# Shaping a nanobody against a Moraxella BrnT toxin

The target is a BrnT family toxin from Moraxella. The site of interest spans several beta strands and their neighboring loops and helices, mixing aromatic and aliphatic side chains with charged ones.

Target sequence: MPTFQIYGVTFHWRDDKWYATYDRRNIEIEEAVSVFEDPYRMTDIDNRFDYDEMRMITVGLSNKSRLLTVAWVEIDEQNIKIITAFKAGHNQTEGYYAYRQI

Starting nanobody: QVQLVESGGGMVQPGGSLRLSCAASGFTLKYFDMSWVRRAPGKGPEWVSVIRGFSGTTSYADSVEGRFTISRDNAKNTLYLQMNSLKPEDTALYYCARLGGVGNPGEFAYWGQGTQVTVSS

No experiment stands behind these structures or binding outcomes; all of them are predictions. Residues are numbered sequentially along each chain, not by an antibody scheme. Each mutant is built from, and compared with, the current lead, meaning the best design so far.

## The aromatic patch and its rim

The first mutant combines T28A and Y31F in CDR1. T28 grazes the target's E74, while Y31 rests against target W72 and E74 and hydrogen-bonds to the latter. Predicted affinity after these mutations is reduced. The model cannot place the mutant reliably, so there are no new contacts to read. Losing both hydroxyls near the glutamate may matter, but neither mutation can be blamed alone.

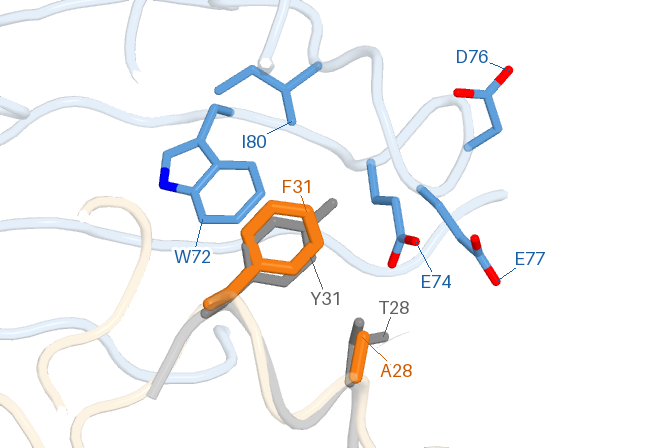
Y31F and T28A near target W72, E74 and E77, with old side chains in gray, new ones in orange and target residues in blue. Throughout, dashed lines are the polar contacts of just the one model drawn; only those that persist from model to model count as bonds in the text.

S55I changes a CDR2 serine that lies against the target's Y7. This mutant is classed as affinity-reducing in the prediction. No dependable binding geometry emerges, though a branched isoleucine may simply need more room than this spot offers.

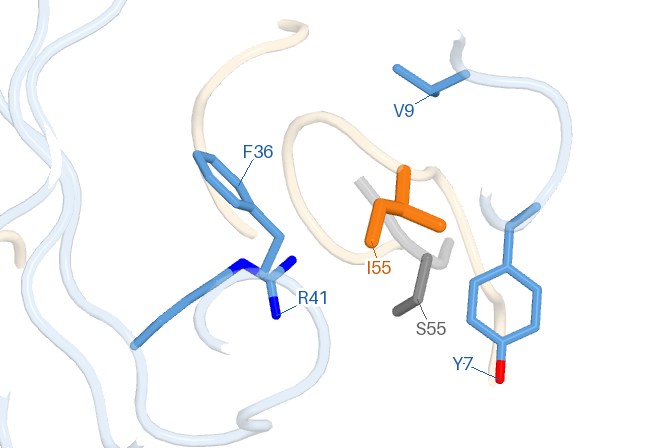
S55I beside target Y7, V9, F36 and R41.

Y31N, S55L and P105Q alter all three CDRs. The old residues meet the target at W72 and E74, at Y7, and at the helical G95 and Y99, respectively. If tested, this mutant should come out behind the current lead. Its placement is uncertain, and the lost aromatic ring, added bulk and lost proline rigidity could each contribute.

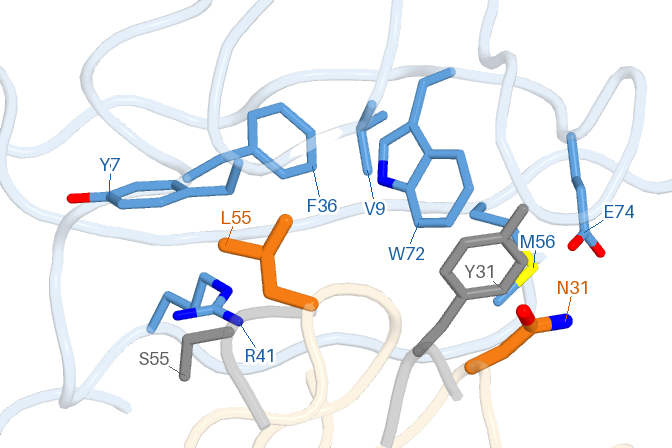
Y31N and S55L among target Y7, R41, W72 and E74.

F54M replaces a ring nestled among the target's Y7, F36 and W72. The computed effect on binding, judged against the current lead, is a reduction. The complex is too uncertain to inspect, but flexible methionine plausibly fills an aromatic cluster less well than a flat, rigid ring.

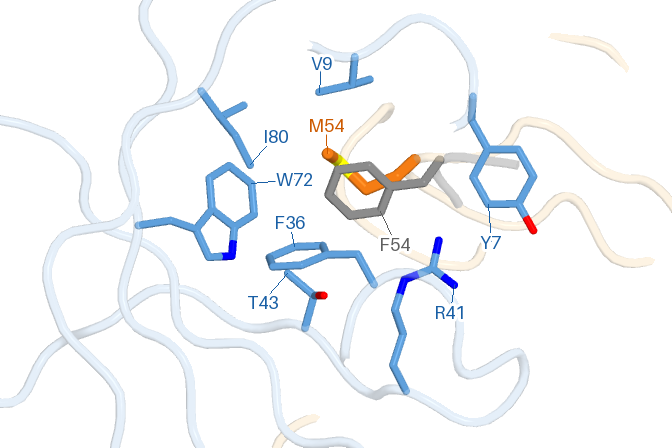
F54M surrounded by target Y7, V9, F36, W72 and I80.

Next come R52I and S55N. R52 hydrogen-bonds to target Y99 and the backbone of P39 and R41, close to R41's positive charge, while S55 touches target Y7. With these mutations, the modelled complex seems more loosely bound. It settles into no trustworthy arrangement. Isoleucine cannot make arginine's hydrogen bonds, although the larger asparagine may also cost something.

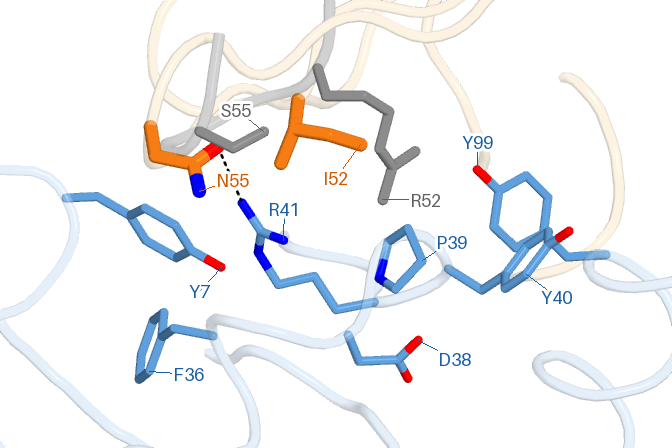
R52I and S55N near target Y7, P39, R41 and Y99.

## Along the target's strands

T57E changes a CDR2 residue with no lasting target contact, and R98M changes a CDR3 arginine that forms a salt bridge with the target's D44. Predicted affinity is greatly improved, and this mutant becomes the current lead.

E57 still makes no steady contact, and M98 only brushes target D44 and I45. The gains appear elsewhere: binder T28 settles against target E74, F54 reaches target V9, and Y110 hydrogen-bonds to target N47. Removing the arginine may let the nanobody seat itself better, but the two mutations cannot be separated. The salt bridge, at least, appears dispensable.

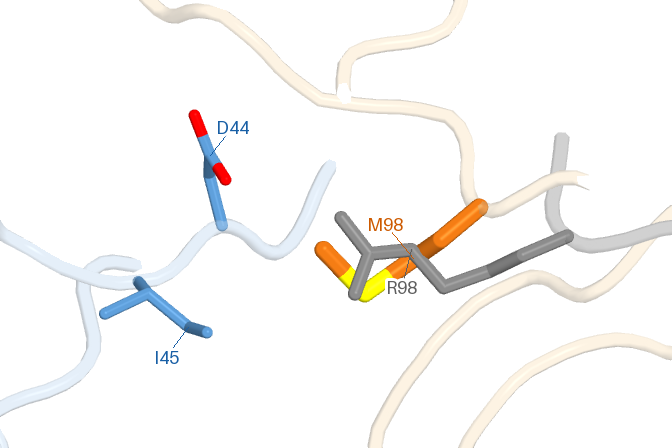
R98M beside target D44 and I45.

F32M comes with Y110F. F32 covers the target's T43, D44, I45 and M56, and Y110 supplies the hydrogen bond to target N47. The prediction classes this mutant as affinity-reducing. M32 keeps only target T43 and D44, while F110, lacking the hydroxyl, has no persistent contact. Either the thinner hydrophobic packing or the missing bond could account for it.

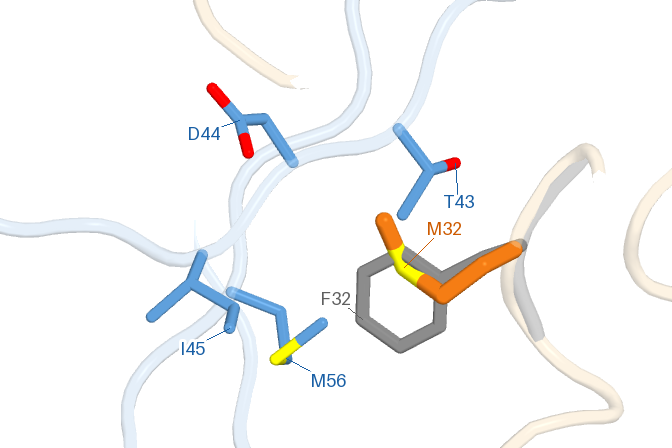
F32M facing target T43, D44, I45 and M56.

F32T, G53E and S55L change that same ring, a glycine whose backbone hydrogen-bonds to target R41, and the serine beside target Y7. In a test, this mutant would be expected to fall far behind the current lead. The model finds no convincing way to dock it. Shrinking a packing residue while enlarging two small ones may spoil the fit in several places.

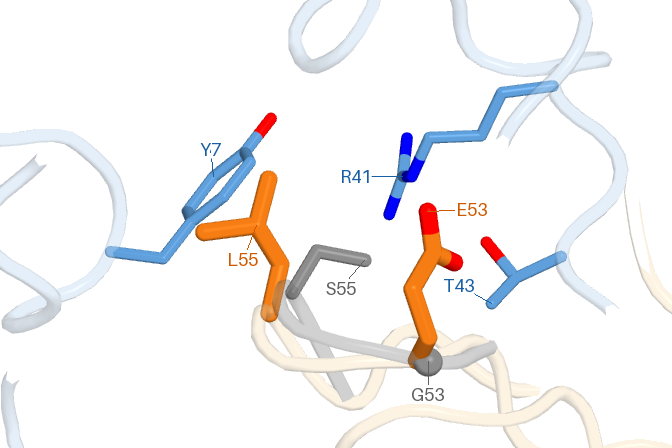
S55L and G53E, laid onto the earlier design's pose, near target Y7, R41 and T43.

Y31F now appears alone. In the current lead, the tyrosine touches target W72, E74 and I80 and hydrogen-bonds to E74 and the backbone of D76. The predicted effect on binding is an improvement, and Y31F is carried forward.

F31 gives up those bonds but keeps the packing and extends it to target V9 and E77. Binder R52 meanwhile loses its bonds to the target backbone. A plain ring may sit more comfortably against this partly hydrophobic surface. The first mutant's setback could therefore reflect T28A or the different background.

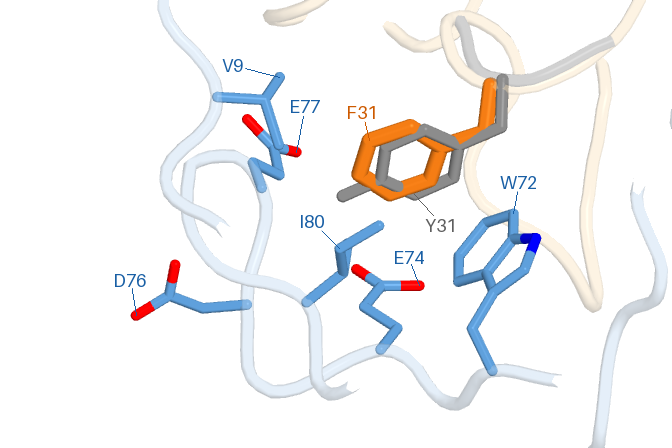
Y31F among target V9, W72, E74, E77 and I80.

F32N puts a small amide in place of the ring spanning target T43, D44, I45 and M56. With it, the modelled complex seems far more loosely bound. N32 merely skims target T43 and M56. Binder R52 and L99 also lose their packing against target Y99, although V102 gains target M42. This single mutation suggests that the broad nonpolar face of F32 anchors the wider interface.

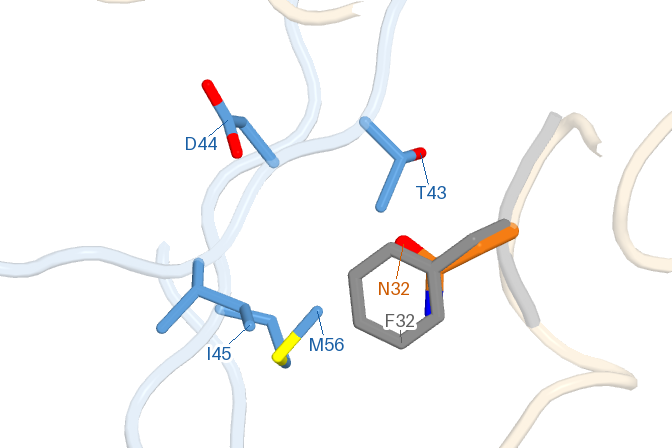
F32N opposite target T43, D44, I45 and M56.

G53E, on its own, adds an acidic side chain where only the backbone engaged target R41. Computed affinity is greatly reduced. Yet the new contacts look attractive: E53 keeps the backbone bond, lies along target R41 in a salt bridge, and hydrogen-bonds to target T43.

Elsewhere, binder F31 loses target V9, and R52 leaves target Y99 for the backbone of P39 and R41, near a like charge. The local contacts do not explain so large a drop. Perhaps the loop needs glycine's compactness and backbone freedom.

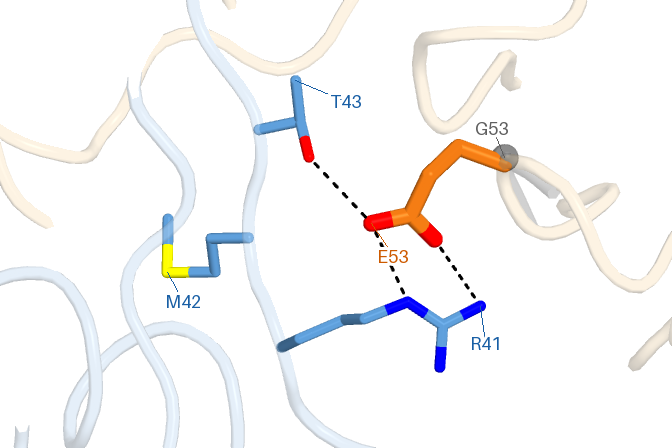
G53E alongside target R41, M42 and T43.

## CDR2 and CDR3 around target R41, D44 and Y99

G100T and G103T add side chains to CDR3, where G100 lightly touches target D44 and G103 has no regular partner. The predicted classification is affinity-neutral, so the lead stays. T100 presses against target D44 and hydrogen-bonds to it, with T103 just within reach. Binder V102 gains target M42 while M98 loses target I45, so gains and losses may cancel.

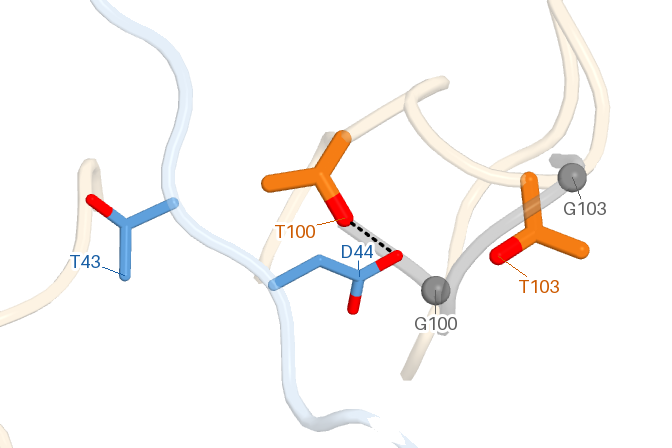
G103T and G100T near target T43 and D44.

D33S, V50S and S55A each trim a side chain. D33 hydrogen-bonds to target Y99, V50 grazes it, and S55 touches target Y7 and bonds to R41. If tested, this mutant should come out about level with the current lead, and it is not kept.

S33 meets target M42, S50 brushes target I102, and A55 retains target Y7. Other contacts reshuffle, with binder F54 gaining target F11 and Y110 losing target N47. Small size may matter more at position 55 than the hydroxyl does.

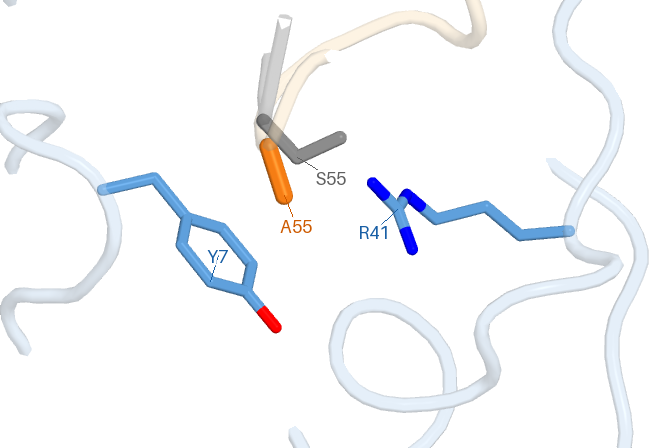
S55A beside target Y7 and R41.

V50M, S55L and L99K follow. V50 sits at the edge of target Y99, S55 meets target Y7 and R41, and the binder's L99 lies against target M42 and Y99. The computed effect on binding is a reduction.

M50 and K99 both contact target Y99, but K99 lacks the leucine's contact with target M42. L55 holds target Y7 while binder F54 loses it. Leucine may be crowding its neighbor, or lysine's charge may suit the nonpolar patch poorly.

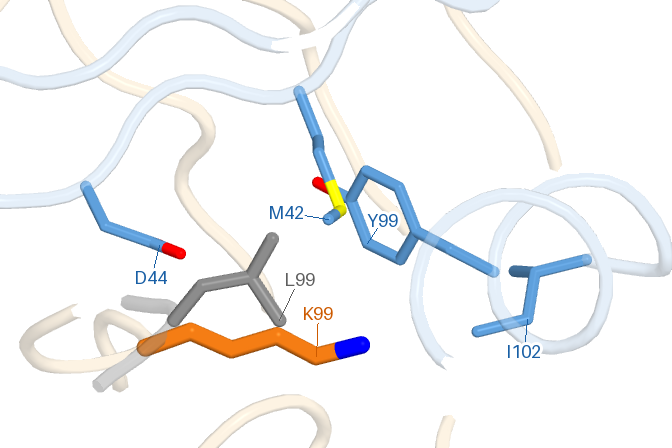
L99K near target M42, D44, Y99 and I102.

R52I and Y110T replace an arginine that leans on and hydrogen-bonds to target Y99, and the tyrosine bonded to target N47. The predicted complex seems more loosely bound. I52 scarcely reaches target R41, T110 has no stable contact, and binder M98 loses target I45. Both replacements are probably too short to reach the old partners, though their shares of the loss are unknown.

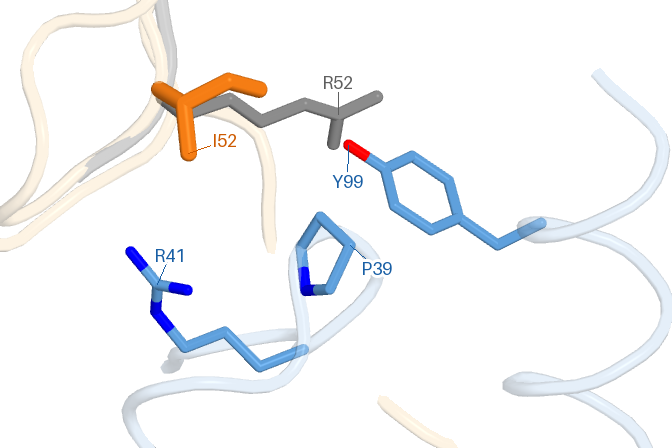
R52I near target P39, R41 and Y99.

S55D and G101D introduce acids where S55 meets target Y7 and R41 and where G101 skims target D44 and I45. Expected affinity is reduced. D55 keeps target Y7 and forms a salt bridge with R41, but D101 lands near the negative charge of target D44. That repulsion is a plausible cause, and aspartate may also fit position 55 poorly.

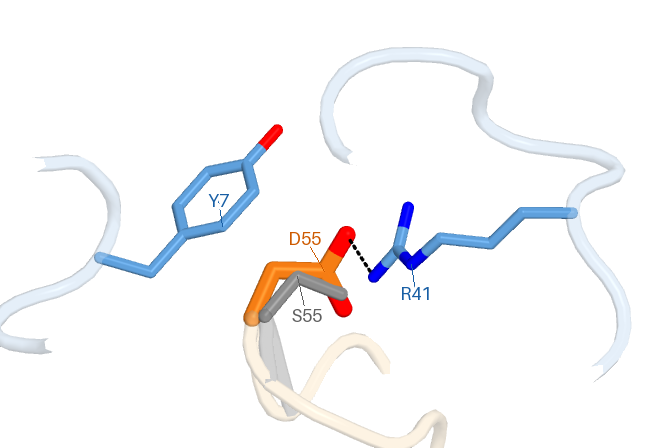
S55D next to target Y7 and R41.

## Toward the target's C-terminus

D33N, G100T and E107G come together. D33 hydrogen-bonds to target Y99, G100 grazes target D44, and E107 has no consistent contact. This mutant is classed as affinity-enhancing in the prediction, and all three mutations enter the current lead.

N33 bonds to the backbone of target R41, T100 rests against target D44, and G107 brushes target Y99. Binder R52 trades target Y99 for the backbone of the terminal I102, a residue that binder L99 now touches too. Since G100T was part of a neutral pair earlier, removing one or both acids may be what helps, but no mutant isolates this.

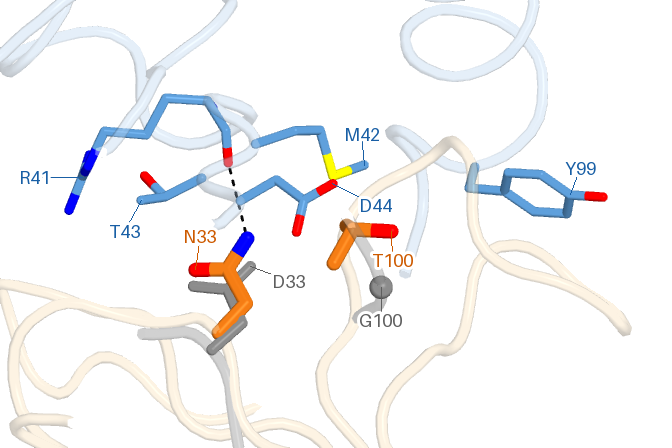
D33N and G100T among target R41, M42, D44 and Y99.

G106L enlarges a CDR3 glycine in faint contact with target Y99. In a test, it would be expected to finish about level with the current lead, which stays in place. L106 only skims target Y99 and I102, apparently burying too little surface to matter.

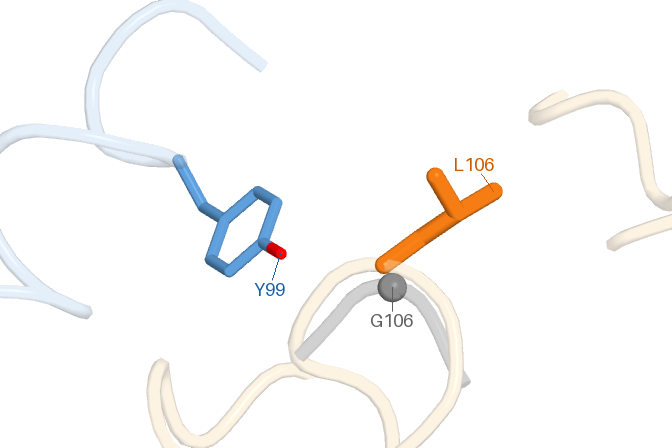
G106L beside target Y99.

K30H and T100Y change a lysine bonded to the backbone of target E77 and the threonine against target D44. The predicted effect on binding is a large reduction. H30 keeps the bond and adds packing against target E77, whereas Y100 leaves target D44 for Y99. Binder R52 and L99 both lose target I102. The bulky tyrosine seems the likelier disturbance, though the histidine cannot be cleared.

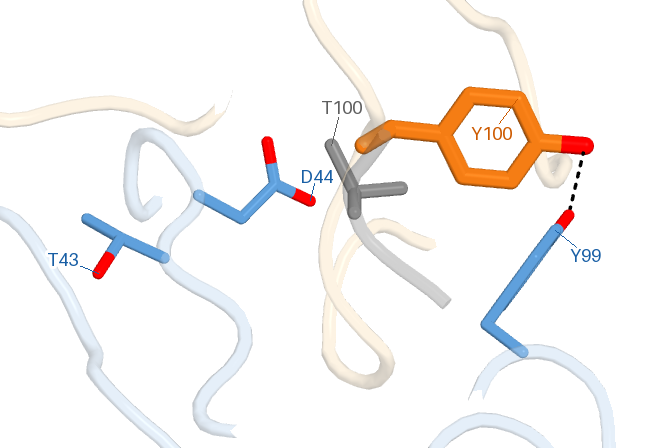
T100Y near target T43, D44 and Y99.

## The interface as a whole

The best design overall carries Y31F, D33N, T57E, R98M, G100T and E107G. It is predicted to bind far better than the starting nanobody, with a confidently modelled interface.

Final sequence: QVQLVESGGGMVQPGGSLRLSCAASGFTLKFFNMSWVRRAPGKGPEWVSVIRGFSGETSYADSVEGRFTISRDNAKNTLYLQMNSLKPEDTALYYCAMLTGVGNPGGFAYWGQGTQVTVSS

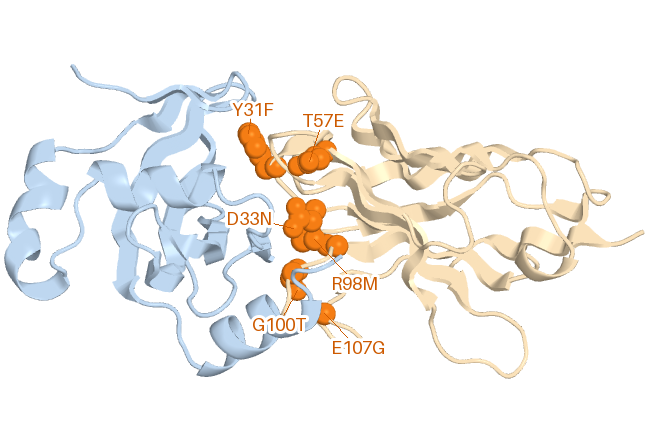
The final complex, with the target in pale blue, the binder in pale orange and side chains that differ from the start as orange spheres.

The predictions favor a binder built around aromatic rings. F54 fills the target's cluster of Y7, V9, F36, W72 and I80, F31 lies nearby against target W72 and I80, and F32 covers target T43, D44, I45 and M56. Phenylalanine fares better than every alternative tried alone at these positions.

Around that core, the favored design places hydrogen-bonding groups: T28 to target E74, K30 to the backbone of target E77, N33 to that of target R41, and Y110 to target N47. The target's terminal I102 is held by the binder's long, polar R52 and nonpolar W47, V50, L99 and F108.

The predictions also favor glycine at binder position 53, serine or alanine at 55, and a modest side chain such as threonine at 100. They disfavor losing the rings at 32 and 54 or adding bulk at 53 and 55. Combined mutants argue more tentatively against isoleucine at 52, lysine at 99, tyrosine at 100 and an acid at 101. Salt bridges to target R41 or D44 bring no evident advantage, so the predictions favor getting the shape to fit before pairing charges.